# Designing a minibinder against an Actinomycetes ferredoxin

This site on an Actinomycetes ferredoxin poses a mixed chemical problem. An acidic loop runs beside a helix bearing arginine, tyrosine and leucine, so the 82-residue minibinder must accommodate both signs of charge as well as nonpolar surface.

Target sequence: MRLHVASDRCTGHGRCYTLAAPDWLEPDDEGYVSVRDAEVEVPEGAEQQAHDAVAFCPENAISVLDRTAAR

Starting binder: SLSIAKKNKIKFIERIAKKASKKEREEVLREVRRIKKAIKSRDFKSDEDFFDIHEFFVHQLRLAIRSGNYLLMFKIFLKKLQ

The two are predicted to dock like this:
Amino acid sequence: MRLHVASDRCTGHGRCYTLAAPDWLEPDDEGYVSVRDAEVEVPEGAEQQAHDAVAFCPENAISVLDRTAAR
Amino acid sequence: SLSIAKKNKIKFIERIAKKASKKEREEVLREVRRIKKAIKSRDFKSDEDFFDIHEFFVHQLRLAIRSGNYLLMFKIFLKKLQ
Repeated sequence: MRLHVASDRCTGHGRCYTLAAPDWLEPDDEGYVSVRDAEVEVPEGAEQQAHDAVAFCPENAISVLDRTAAR
Repeated sequence: SLSIAKKNKIKFIERIAKKASKKEREEVLREVRRIKKAIKSRDFKSDEDFFDIHEFFVHQLRLAIRSGNYLLMFKIFLKKLQ
């Protein structure tokens, strides 16, 4: 499972790295999530945190990519 | 968990503190020590309570990036925590 953050939508609210996934998402020096326009691997057992990150983002900048290639 | 979020907030604050100029370093480190103590002792009632404090910090951070005045940012943030 991988997570993607679209930079053109992200406004830096930071709910993803403060509330949903503080163990594996981090802010950059400006308060935006540090990984944008790239895939972040979701740690084993953190799938709910990834779903929470998607749900908590008010700008809908975050999506989950399933490695089973379900389209 | 909130315990992890507090720890990560402290790491973030320490990283930002390194952006302050050398001439302000001692004062910034003093403010950061006080901020760390305040975060550790603060009773955050909910995840939203913690996020409100984080959002306030990020707002002040973005102003500090424009002005170059990180010491003022930390002083304002400490007052918010008190």

All structures and binding outcomes here are computed predictions, not measurements. Each candidate is made from the current lead, initially the starting binder, and swaps always refer to binder positions.

1. With A to W at position 5 and F to E at 51, the binder should bind about as avidly as the current lead, which stays. F51 lies against target H13, G14, R15 and L19, whereas E51 keeps only R15, adding a salt bridge. A5 grazes target T18, while W5 reaches L19 and may compensate, although the pose also shifts.

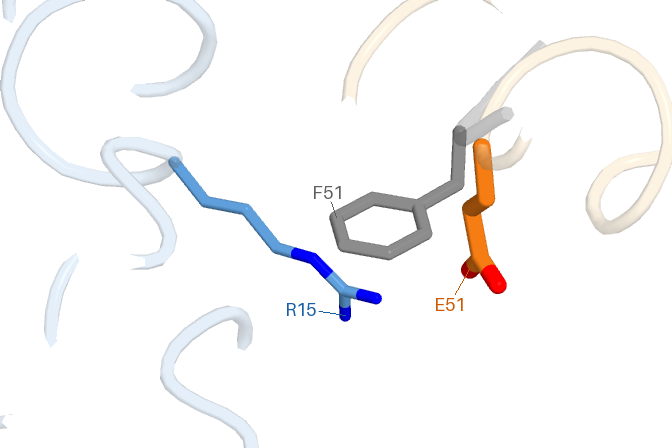
F to E at 51 near target R15, with the old binder overlaid on the new pose, the old side chain gray, the new orange and the target blue. Dashes in these pictures mark polar contacts in a single prediction; the text goes by what most predictions agree on, which may be fewer bonds.

2. Given R to E at position 15, I to Y at 16, K to M at 19 and F to S at 51, the binder's hold is predicted to loosen. No reliable pose emerges. In the lead, binder R15 and K19 form salt bridges with target D29, so replacing them with an acid and a neutral residue plausibly hurts.

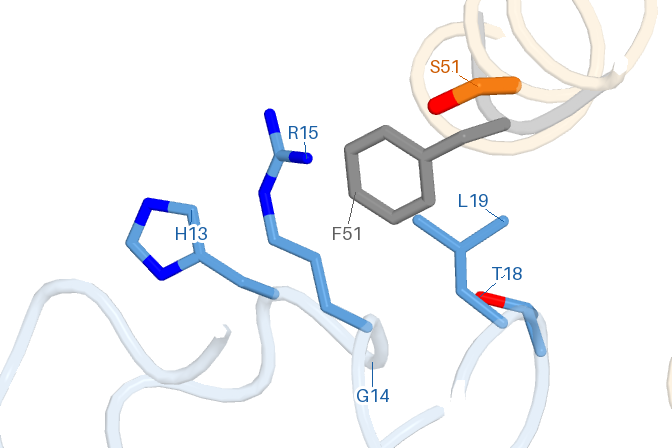
F to S at 51, overlaid on the earlier pose near target H13, R15 and L19.

3. Swapping K to H at position 19 and E to Y at 48 confers diminished predicted binding. The old residues pair with target D29 and R15, respectively. The new ones cannot be placed with confidence, but being largely neutral, they probably forfeit both salt bridges.

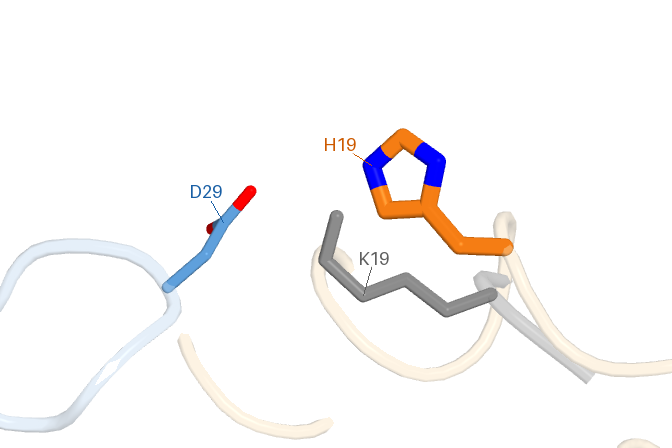
K to H at 19, overlaid on the earlier pose near target D29.

4. For predicted binding, combining N to D at position 8, R to E at 15, F to M at 51 and E to K at 55 is detrimental. Binder N8 and R15 originally hydrogen-bond to the acidic loop's backbone. The new geometry is uncertain, but acids at these positions may be repelled by that loop.

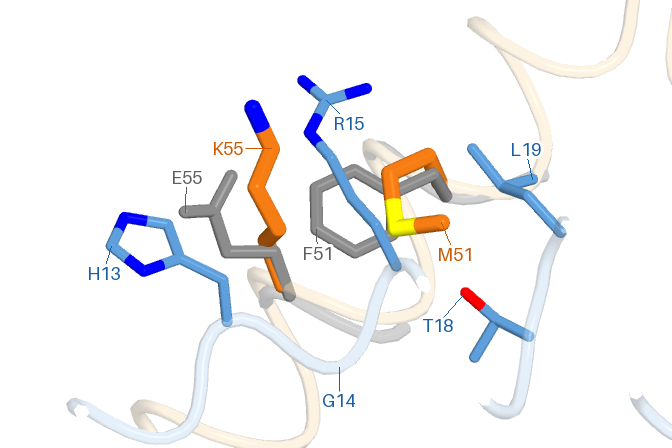
F to M at 51 and E to K at 55, overlaid on the earlier pose near target H13, R15 and L19.

5. With K to N at position 19, D to L at 47, F to Y at 51 and R to N at 62, the binder should bind less avidly than the current lead. K19 pairs with target D29, and R62 hydrogen-bonds to the backbone of target G12 and E30. Asparagine may be too short for either job, though no dependable pose confirms this.

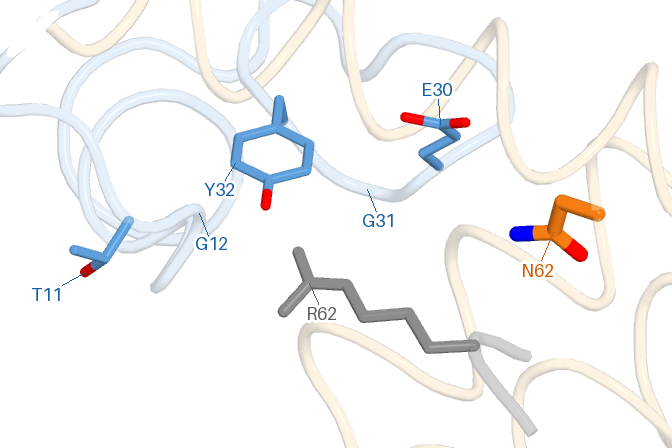
R to N at 62, overlaid on the earlier pose near target G12, E30 and Y32.

6. Given N to R at position 8 and F to M at 51, the binder's hold is predicted to tighten greatly, making this the current lead. R8 keeps the backbone hydrogen bond to target P22, packs against that proline and adds a salt bridge to target E26. M51 trades target H13 and G14 for T18 while retaining R15 and L19. Both a long cation and a flexible nonpolar chain seem to suit their surroundings, but neither swap is tested alone.

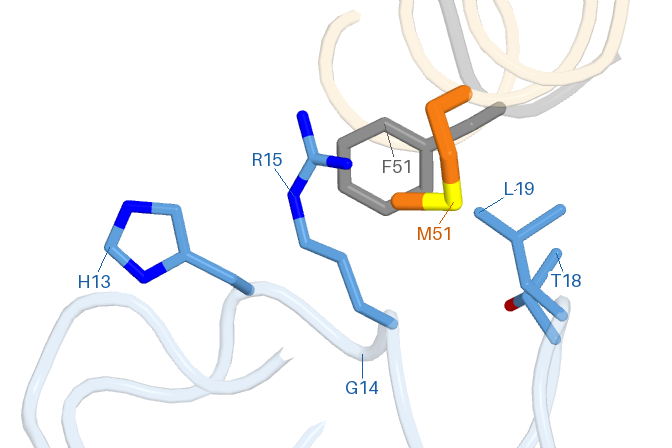
F to M at 51 beside target H13, G14, R15, T18 and L19.

7. Against the current lead, swapping D to E at position 47, E to L at 55 and R to H at 62 confers greatly diminished predicted binding. Leucine cannot keep the salt bridge E55 now makes with target R15, and histidine probably cannot match R62's reach to the backbone of target T11, G12 and E30. The new contacts remain unresolved.

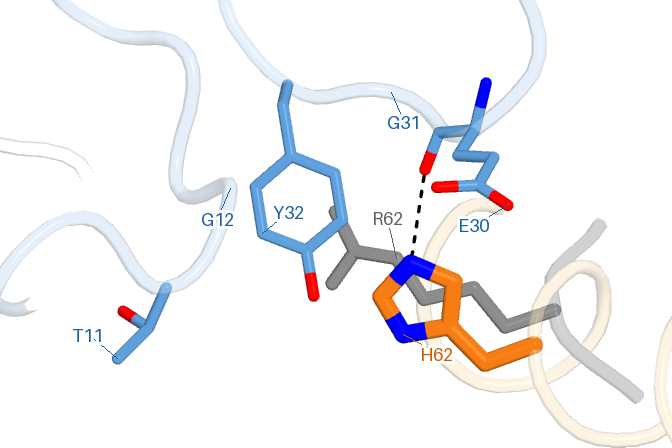
R to H at 62 beside target T11, G12, E30 and Y32.

8. As far as modelled binding goes, F to I at position 12 with E to H at 48 is strongly detrimental. F12 rests on target P27, and E48 pairs with target R15. Losing an aromatic face against proline and a charge against arginine could explain this, though the candidate has no trustworthy pose.

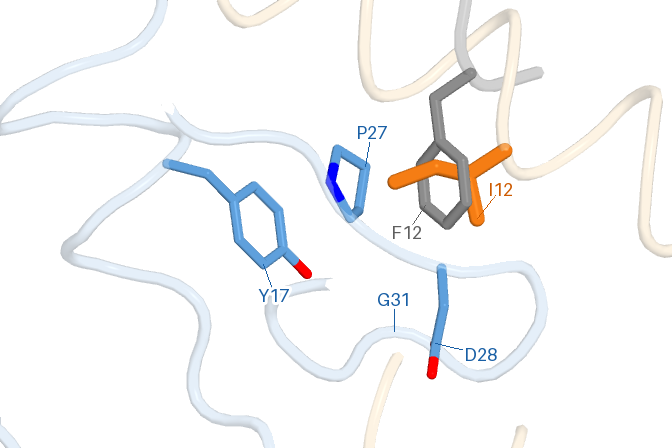
F to I at 12 beside target Y17, P27 and G31.

9. With I to R at position 4, D to E at 47, E to Y at 55 and I to V at 65, the binder should bind more avidly, and it becomes the current lead. R4 keeps the contact with target P22 and adds a salt bridge to D23. Y55 exchanges the salt bridge to target R15 for a hydrogen bond and leans on H13. E47 and V65 retain their predecessors' partners, target L19 and E30. Elsewhere, binder H54 gains a hydrogen bond to the backbone of target H13, and binder F12 replaces V58 against target G31. The gain may be shared among these changes.

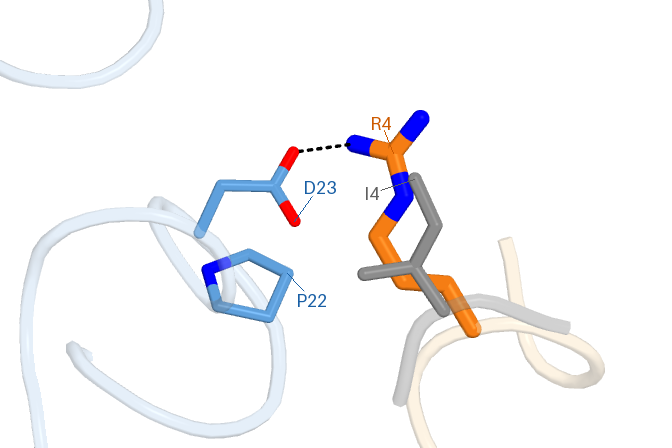
I to R at 4 beside target P22 and D23.

10. Given R to V at position 4, E to I at 47, M to H at 51 and R to W at 62, the binder's hold is expected to loosen sharply. Its placement is unclear, but valine cannot form the salt bridge to target D23, and bulky tryptophan is unlikely to reproduce R62's hydrogen bonds to the target backbone.

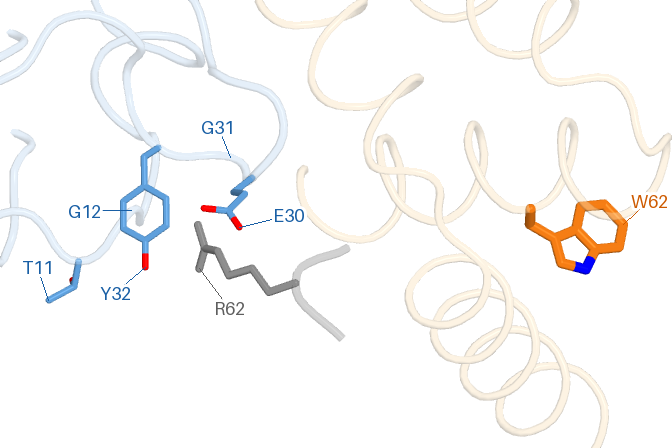
R to W at 62, overlaid on the earlier pose near target G12, E30 and Y32.

11. Swapping A to D at position 5, F to N at 12 and K to R at 19 confers much weaker predicted binding, with no settled pose. Small, polar N12 probably loses F12's packing on target P27 and G31, while D5 puts a charge near target T18. R19 preserves the charge facing target D29, but its own effect cannot be separated.

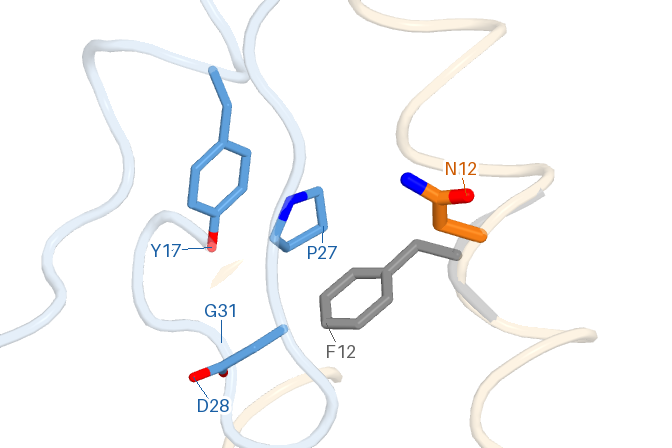
F to N at 12, overlaid on the earlier pose near target P27 and G31.

12. For predicted binding, combining K to R at position 11, K to R at 22 and N to D at 69 is beneficial, and this becomes the current lead. None of these positions touches the target consistently before or after, so their contacts do not explain the gain. The effect may be indirect: binder A5 settles onto target T18 and binder R8 onto target Y17 and P27, while R4 loses its packing on target D23 but keeps the salt bridge.

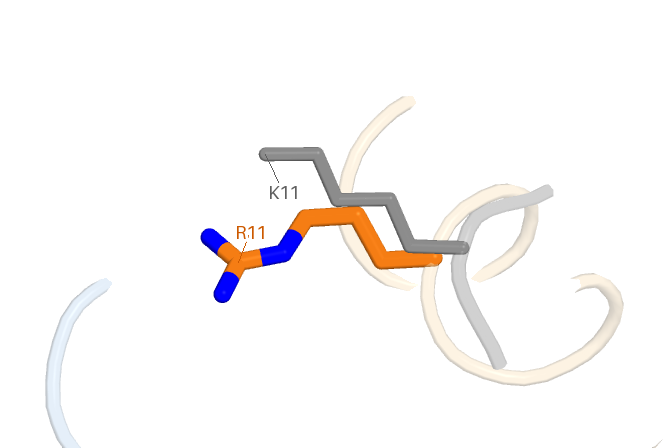
K to R at 11, with no target residue close enough to draw.

13. With I to R at position 16, E to Y at 48 and Y to K at 55, the binder should bind far less avidly than the current lead. I16 originally touches target D29, while E48 and Y55 both engage target R15. Removing that arginine's acidic partner and adding a nearby cation may cause repulsion, though the pose is too uncertain to tell.

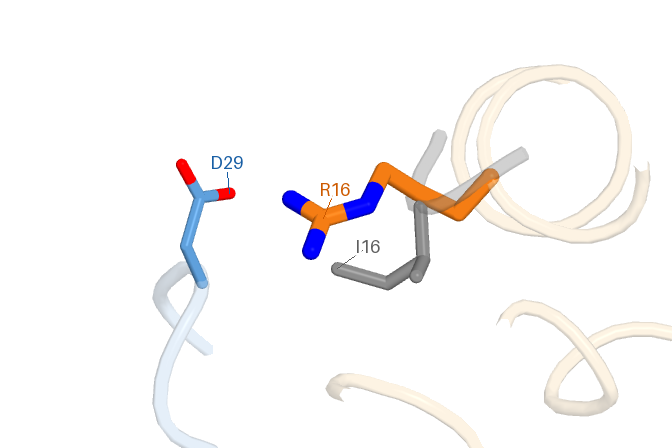
I to R at 16 beside target D29.

14. Given R to A at position 4, F to M at 12, R to I at 15 and I to M at 16, the modelled hold loosens greatly. There is no reliable structure, but nonpolar residues cannot replace the arginines' salt bridges to target D23 and D29, or binder R15's hydrogen bonds to the backbone of target P27 and D28.

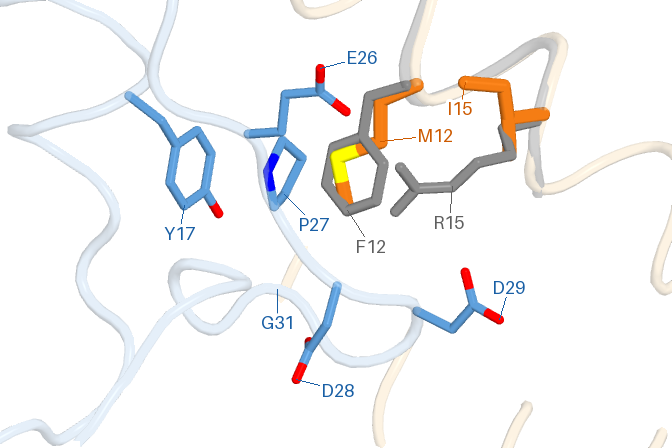
F to M at 12 and R to I at 15, overlaid on the earlier pose near target P27, D28 and D29.

15. Swapping R to H at position 8, H to L at 54 and V to N at 65 confers greatly diminished predicted binding. R8 spans target Y17, P22 and P27 and hydrogen-bonds to the L25 backbone. H54 hydrogen-bonds to target Y17 and the H13 backbone. The new arrangement is undetermined, but H8 likely lacks the reach, and L54 has no polar side chain.

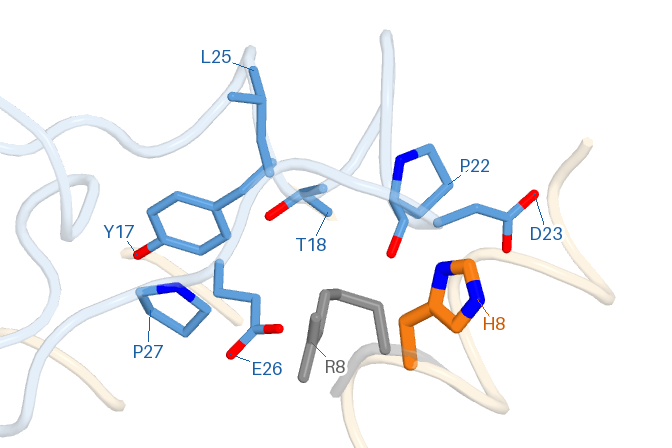
R to H at 8, overlaid on the earlier pose near target Y17, P22, L25 and P27.

16. As far as computed binding goes, R to H at position 4 with H to S at 54 is strongly detrimental. H4 still meets target P22 but loses the D23 salt bridge. S54, apparently too short, loses H54's hydrogen bonds to target H13 and Y17. Binder R8 also leaves target Y17 and P27, and gains elsewhere, including its salt bridge to target E26, evidently fail to compensate.

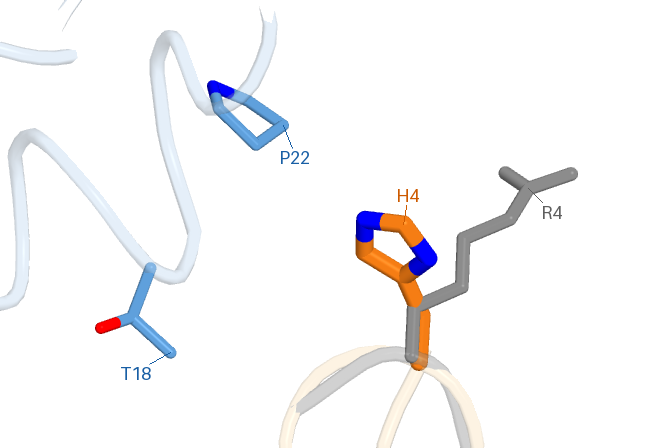
R to H at 4 near target T18 and P22, with the old binder overlaid on the new pose.

The best design overall is candidate 12, which also carries the swaps of candidates 6 and 9. It is predicted to bind far better than the starting binder, through a confidently modelled interface.

Final binder: SLSRAKKRKIRFIERIAKKASRKEREEVLREVRRIKKAIKSRDFKSEEDFMDIHYFFVHQLRLAVRSGDYLLMFKIFLKKLQ

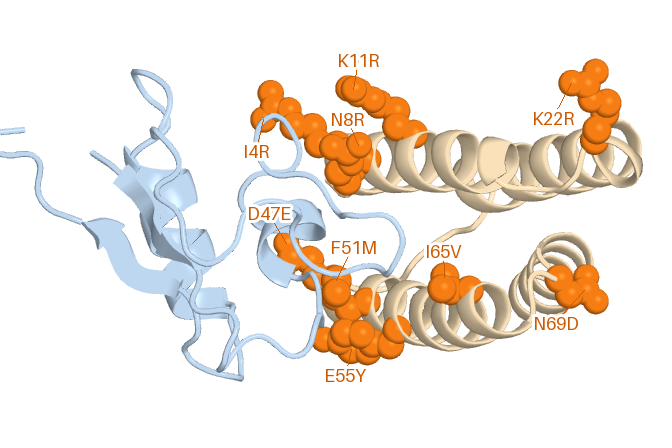
The final complex, with the target pale blue, the binder pale orange and side chains that differ from the start as orange spheres.

The predictions favor a binder whose first helix lines the acidic loop with long cations: R4 at target D23, R8 along the backbone and prolines, and binder R15 and K19 at target D29. Among them, aromatic F12 covers target P27 and G31.

On the third helix, they favor acidic E48 and hydrogen-bonding Y55 at target R15, flexible nonpolar M51 over target T18 and L19, polar H54 at target H13 and Y17, and long R62 reaching the backbone of target G12 and E30. They argue against acids facing the acidic loop, neutralizing the salt bridges to target D23 and D29, and shortening residues 12, 54 or 62. Because every candidate combines swaps, these preferences for single positions remain inferences.